Substitutions in a nanobody against a bacterial RelE/StbE toxin

The target is a bacterial type II toxin-antitoxin mRNA interferase of the RelE/StbE family: MIYSVKFTHQAEEDIVRLDKPIAQHVSNKIDWLSQSIEYITPFPFGDKYKGKYKLRVGDWRVIYSFEHTTQIITVYAVRHRSEVYKI

The starting binder is a 121-residue nanobody: QVQLQESGGGLVQPGGSLRLSCAASGRIPNVLSGSWFRQAPGKEREFVAVARVVDGRTFYADSVQGRFTVSRDDAKNTVYLQMNSLKPEDTAVYYCAILEQLSPSGFTVYWGQGTQVTVSA

Co-folded model of the target and the binder:
Amino acid sequence: MIYSVKFTHQAEEDIVRLDKPIAQHVSNKIDWLSQSIEYITPFPFGDKYKGKYKLRVGDWRVIYSFEHTTQIITVYAVRHRSEVYKI
Amino acid sequence: QVQLQESGGGLVQPGGSLRLSCAASGRIPNVLSGSWFRQAPGKEREFVAVARVVDGRTFYADSVQGRFTVSRDDAKNTVYLQMNSLKPEDTAVYYCAILEQLSPSGFTVYWGQGTQVTVSA
């Protein structure tokens, strides 16, 4: 079952700022995530970002949460790995 | 095959105004936002302004806050940038971008070809 994806305002801004090849790669991985989330073990953040998960896309990280009941993935941010803990 | 084309650029004196338009060549059904970026020679492309569809909010870079106004015409899939009180520092190629959400997942960013804005005495 494919999950629906929603984006926060911050995620939308992050996405538009990405170089085009990176944005395409991120879009492809989010599409993969939406199809795969029921079958994988998501990578949680540590204590600082409890309830959120990271999806690795090269040097970039998609910060997201999900809810099985509604089948919605929410994307909160897309950040370079060097900036992930600055949030 | 949707393409974006900016128009309205040109040469203007400091303190002047320009209105940029960004038209799509076809329909873009699930727009999340329309935005403007700019790039001066030898510099990285920088964010200027964005209009979100979902909540109608607009956001601006600090350098243009209070001088520029971004808007969208949903019926025409057109994004506008009203630029007032222009400064030489605003000289750049201006690009529009439209963020489309693909149902049920993913997204596509469309970029325009750019329009030159030159502010000089």

The site spans helices and a neighboring strand of the target. The binder's CDR3 lays F107 against target F7, I15, A23, V26 and S27, while R52 in CDR2 forms a salt bridge with target E12, and framework residues F37 and W111 cover target V16. Numbering is sequential along each chain, with no antibody scheme, and substitutions are always in the binder. All structures here are predicted, and every binding outcome is computed from them rather than measured.

Round 1. Suppose we introduce R52K + F107W. What happens to binding?

Result: Predicted binding falls sharply. The variant cannot be placed reliably, so its contacts are unknown. Lysine keeps the charge that pairs with target E12 but lacks arginine's flat end group, and tryptophan may be too large for the patch around target F7 and I15. Either could be responsible.

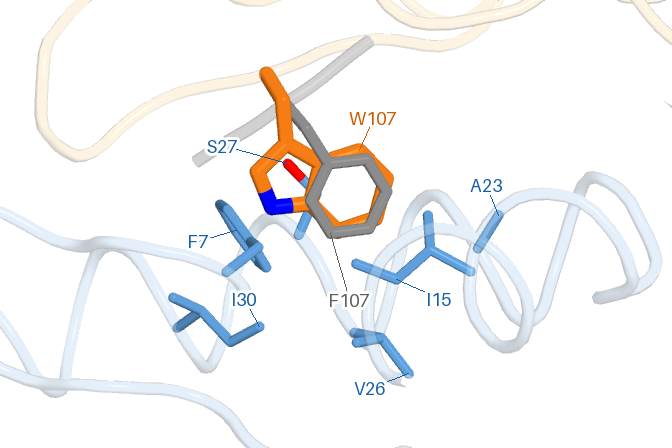
F107W beside target F7, I15, A23, V26 and S27, with the old side chain gray, the new one orange and target residues blue. Throughout, dashed lines are the polar contacts of just the one model drawn; the text follows the consensus of the predictions, so the two can differ.

Round 2. If we introduce L32K + S105R, should we expect the binder to improve?

Result: No, expect a decline. Originally, binder L32 rests on target F7, and binder S105 hydrogen-bonds to target D31 and S34. No dependable pose emerges, but long, charged side chains plausibly suit neither a hydrophobic contact nor a compact polar one.

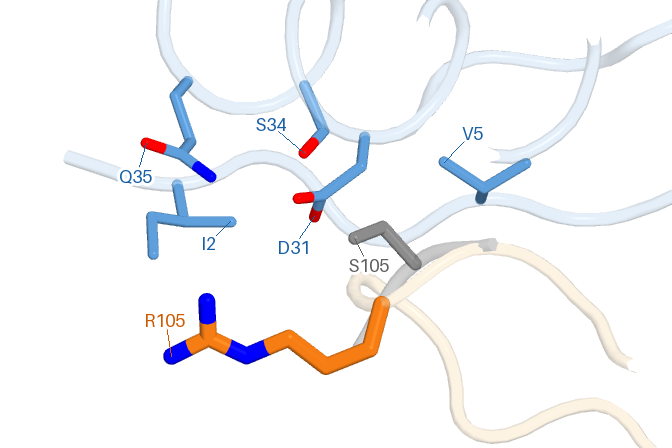
S105R overlaid on the starting pose, near target V5, D31 and S34.

Round 3. Does S33H + R52Q weaken or strengthen association with the target?

Result: It greatly weakens the modelled association. Binder S33, in CDR1, only grazes target E12 and V16, and a histidine ring may crowd that space. Glutamine at 52 cannot keep the salt bridge to target E12. With the binder's placement uncertain, both explanations are inferences.

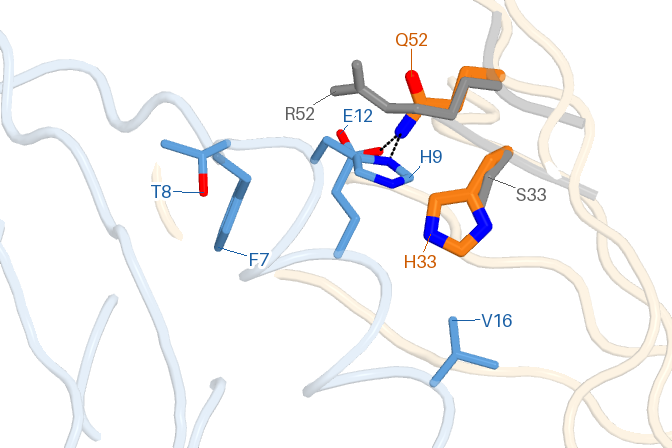
S33H + R52Q with target H9, E12 and V16.

Round 4. What happens to binding with R52T + Q101E?

Result: Predicted binding drops steeply, and no convincing complex forms. Binder Q101 lies against target F7 and hydrogen-bonds to the backbone of target V5. Glutamate gives up the amide donor, and threonine at 52 has little reach toward target H9 and E12. The pair also makes the binder more negative opposite an acidic residue.

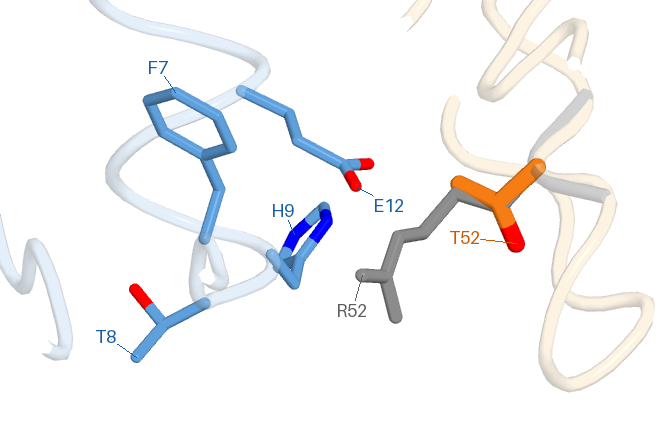
R52T overlaid on the starting pose, near target F7, H9 and E12.

Round 5. Should we expect S33M + F59Y to improve the binder?

Result: No, expect a large decline. Methionine needs much more room than serine beside target E12, and tyrosine adds a hydroxyl to the binder ring that touches target H9. The pose is too uncertain to show which matters.

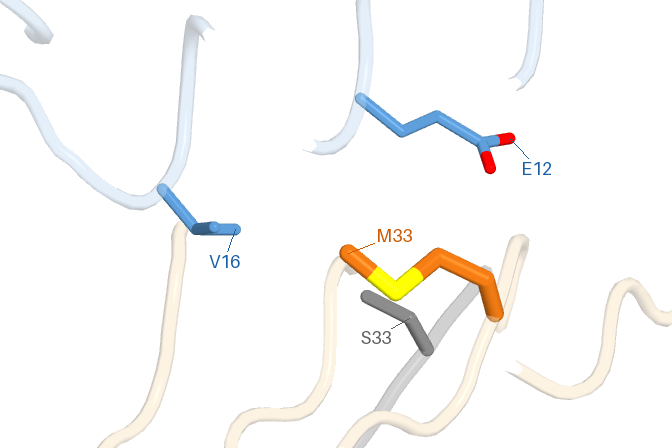
S33M with target E12 and V16.

Round 6. Does S33K + R52N weaken or strengthen the association?

Result: It is predicted to weaken it severely. Lysine at 33 might seem able to replace the charge that binder R52 offers target E12, but no reliable arrangement appears. Moving a charge to a nearby position need not preserve its geometry or the packing around it.

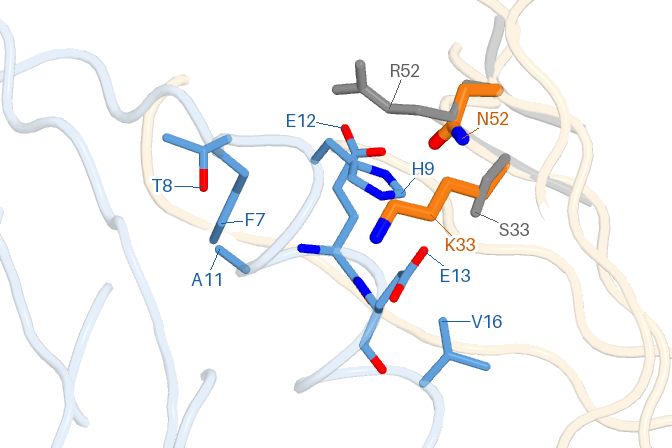
S33K + R52N overlaid on the starting pose, near target H9, E12, E13 and V16.

Round 7. Suppose we make G106L + F107L. How does binding respond?

Result: Computed binding decreases greatly, with no trustworthy pose. Binder G106 only skims target F7, S27 and I30, whereas binder F107 packs broadly. Leucine at 107 probably covers less of that surface than the ring does, though losing glycine's flexibility could also contribute.

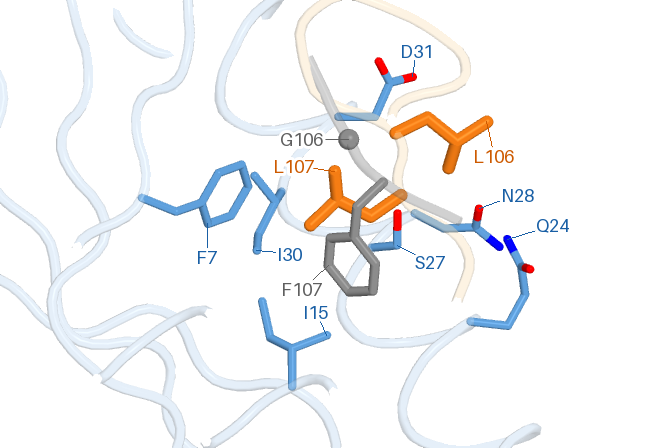
G106L + F107L with target F7, I15, S27 and I30.

Round 8. If we introduce S33N + E100Q, should the binder improve?

Result: Yes, improvement is expected, and this variant replaces the starting design as the current lead. Binder N33 hydrogen-bonds to target E12, which serine only brushed, suggesting that its short amide has a suitable reach. Binder position 100 has no consistent target contact before or after. The new bond is an appealing explanation, but removing the charge at 100 may help indirectly.

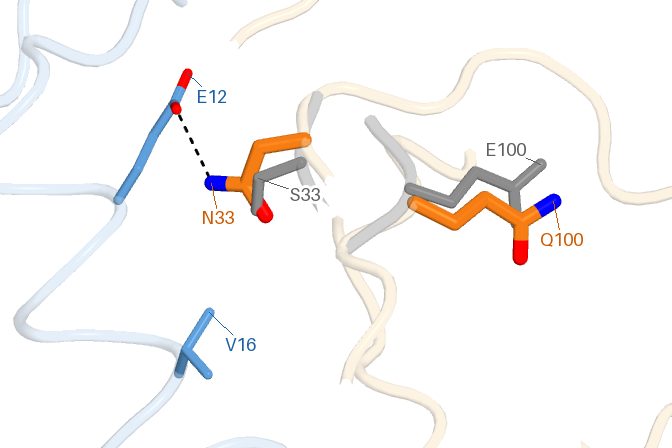
S33N + E100Q with target E12 and V16.

Round 9. Does N33Q + L99M + V109T loosen or tighten the association?

Result: It loosens the predicted association drastically. In the current lead, binder L99 lies against target E12 and V16, and binder V109 also touches that valine. The variant has no credible placement, but a more flexible chain at 99 and a hydroxyl at 109 could spoil this packing, while glutamine at 33 may overshoot the hydrogen bond.

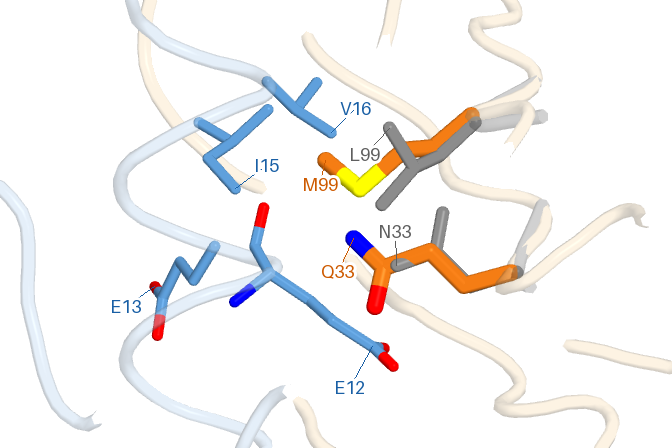
N33Q + L99M overlaid on the lead's pose, near target E12, I15 and V16.

Round 10. What happens to binding if we introduce N33Y + F59S?

Result: Expected binding falls a long way, and the new contacts cannot be read with confidence. A bulky ring replaces the amide bonded to target E12, while the ring against target H9 disappears. Crowding at one position and a gap at the other are both plausible.

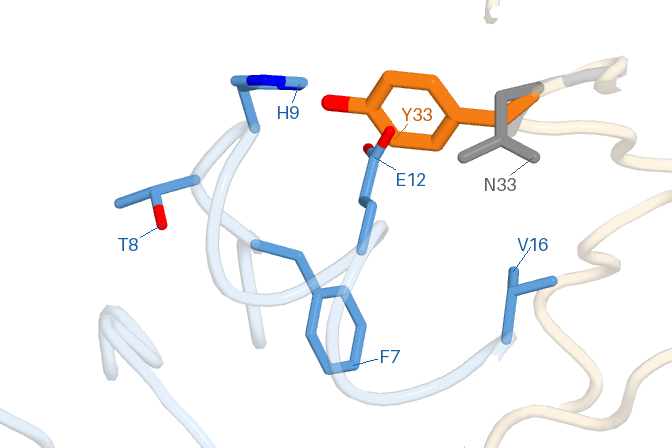
N33Y overlaid on the lead's pose, near target H9, E12 and V16.

Round 11. Would L32H + R52Q + S105Q improve the binder?

Result: No, expect a steep decline. In the current lead, binder R52 hydrogen-bonds to the backbone of target F7 as well as contacting target H9 and E12, and glutamine is unlikely to do all this. Position 32 also becomes more polar and 105 longer. No clear pose is available to separate these effects.

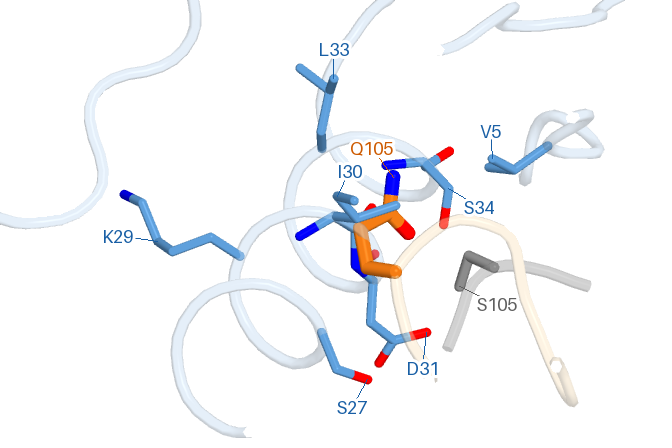
S105Q overlaid on the lead's pose, near target V5, D31 and S34.

Round 12. Does N33S + G106R weaken or strengthen the association?

Result: It does neither in the prediction, so the current lead stays. Serine at 33 loses the hydrogen bond to target E12, while arginine at 106 settles against target D31, which glycine hardly reached. Binder P104 gains contact with target S4, but binder L99, S105 and F107 lose their contacts with target V16, V5 and A23, respectively. Gains and losses may cancel.

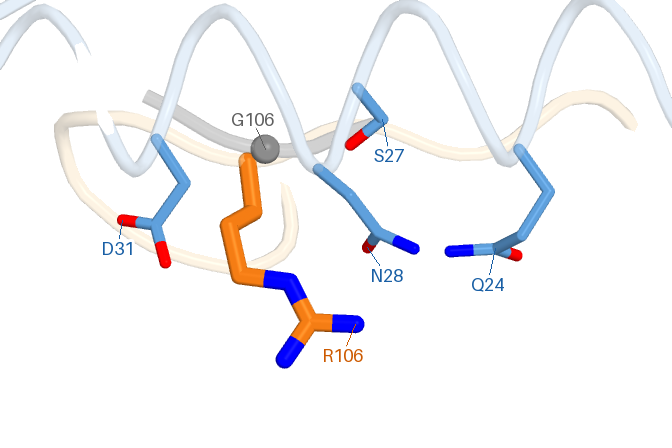
G106R with target Q24, S27, N28 and D31.

Round 13. Suppose we introduce L99F + S105T. What happens to binding?

Result: Predicted binding decreases sharply, leaving no well-defined complex. Both substitutions keep the general chemistry but add bulk: a ring where leucine meets target E12 and V16, and a methyl group where serine meets target V5, D31 and S34. At least one of these spaces is probably tight.

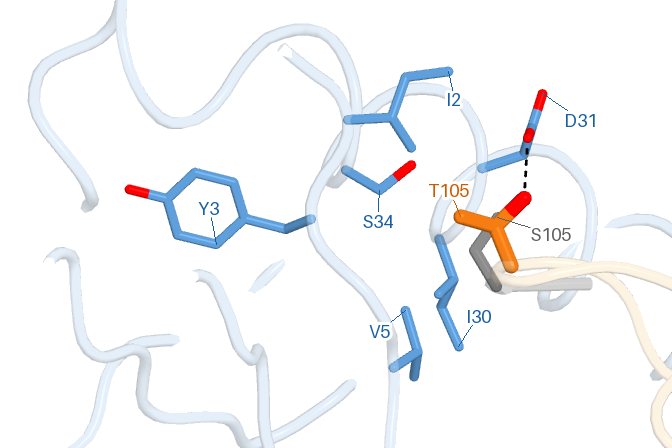
S105T with target V5, I30, D31 and S34.

Round 14. Should we expect an improvement from N33Q + R52N + F59Y?

Result: No, expect a major decline. All three alter binder residues that contact target H9 or E12, and each has appeared in another unfavorable combination. The binder again lacks a reliable placement, so none can be singled out.

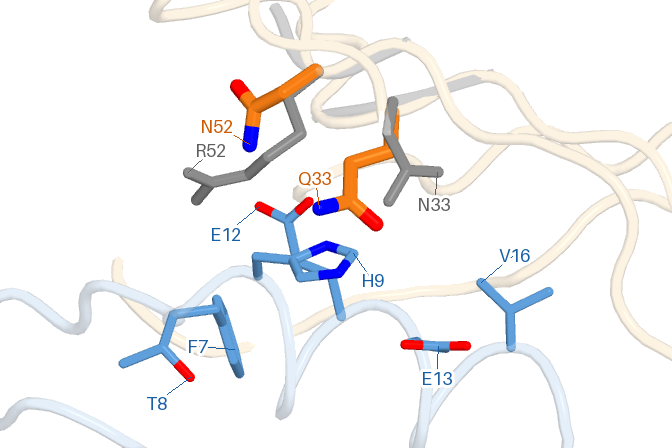
N33Q + R52N overlaid on the lead's pose, near target F7, H9 and E12.

Round 15. Does V50L + P104S weaken or strengthen the association?

Result: It strengthens the modelled association, and both substitutions join the current lead. Binder V50 has no steady contact, but the longer leucine reaches target E13, and binder R52 adds packing against target E12. Serine at 104 only brushes target D31 and S34, and the backbone hydrogen bond that proline made with target V5 is not seen in this model. The added packing may explain the gain, although neither substitution is tested alone.

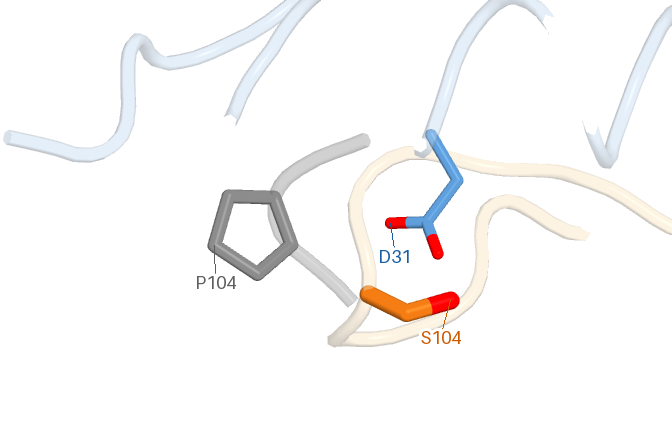
P104S near target D31, with the previous binder overlaid on the new pose.

Round 16. What does S105L + F107L do to binding?

Result: Predicted binding decreases greatly. Binder L107 keeps contact with target F7, I15 and S27, including the backbone hydrogen bond to S27, but loses target A23 and V26. Binder L105 gives up target V5 and merely grazes target S27. Binder Q101 regains packing on target F7, evidently too little to compensate. This supports the idea that leucine underfills the phenylalanine's site, though position 105 may share the blame.

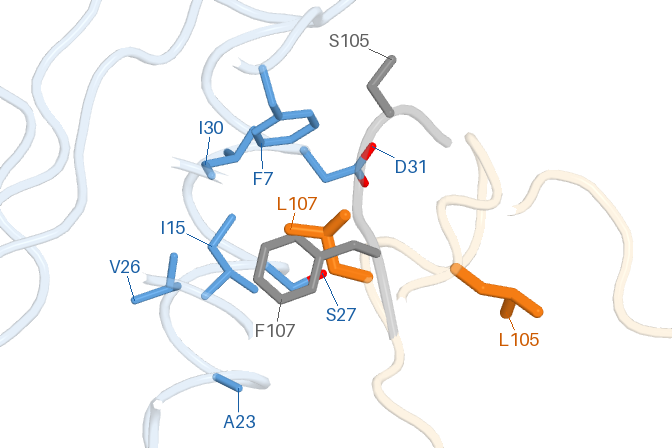
S105L + F107L with target F7, I15, A23, V26 and S27.

Round 17. If we introduce R52F + Q101M + G106R, should the binder improve?

Result: Yes, improvement is expected, and all three are kept. Binder F52 gives up the salt bridge and the bond to the target backbone, but lies against target H9, E12 and E13. The charge is therefore dispensable in this setting, and a ring may supply packing that lysine, glutamine, threonine and asparagine could not. Binder M101 trades a hydrogen bond to target V5 for hydrophobic contact with target F7. Binder R106 forms a salt bridge with target D31 and a hydrogen bond to target N28. Nearby, binder D55 gains a hydrogen bond to target H9, and binder F59 shifts from that histidine to target E13. The credit belongs to the combination.

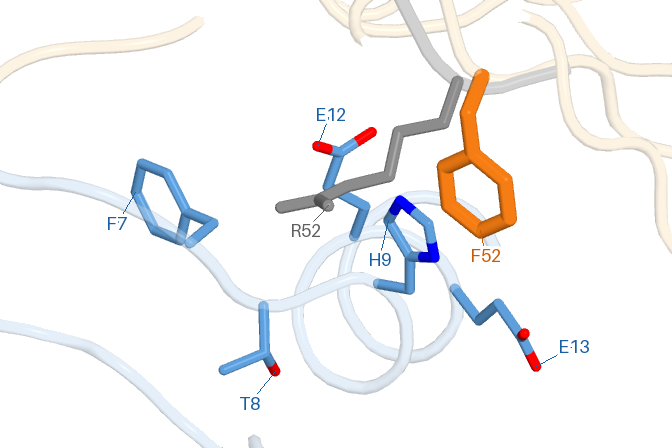
R52F with target H9, E12 and E13.

The best design carries S33N + V50L + R52F + E100Q + Q101M + P104S + G106R. It is predicted to bind far better than the starting nanobody, with a confidently modelled interface in which binder S104 shows the backbone hydrogen bond to target V5.

Its sequence is: QVQLQESGGGLVQPGGSLRLSCAASGRIPNVLNGSWFRQAPGKEREFVALAFVVDGRTFYADSVQGRFTVSRDDAKNTVYLQMNSLKPEDTAVYYCAILQMLSSSRFTVYWGQGTQVTVSA

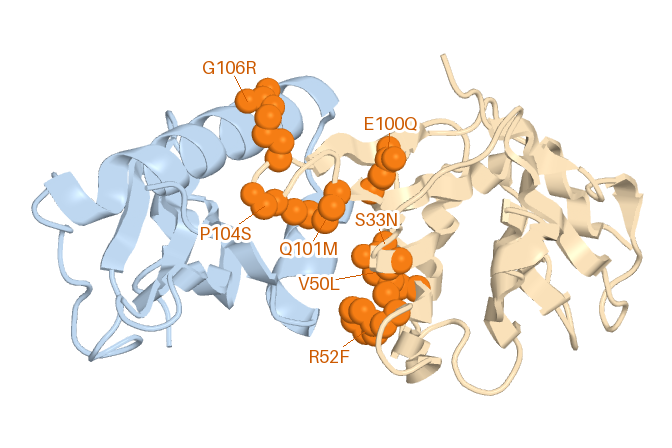
The final complex, with the target pale blue, the binder pale orange and side chains that differ from the start as orange spheres.

Against this target, the predictions favor a hydrophobic center: binder F107 across target F7, I15, A23 and V26, binder M101 beside target F7, and binder L99 and F37 over target V16. Around target H9, E12 and E13, they favor packing from binder L50, F52 and F59, with a short hydrogen-bond donor, asparagine, at binder position 33. Near target D31, they favor a small serine at binder position 105 and accommodate arginine at 106.

The predictions disfavor combinations that put anything larger than asparagine at binder position 33, enlarge 105, replace F107, L99 or F59, make 32 polar, or give 52 lysine or a neutral polar side chain. Because every round changes several residues, these preferences are best read as properties of combinations that preserve broad packing and closely fitted polar contacts.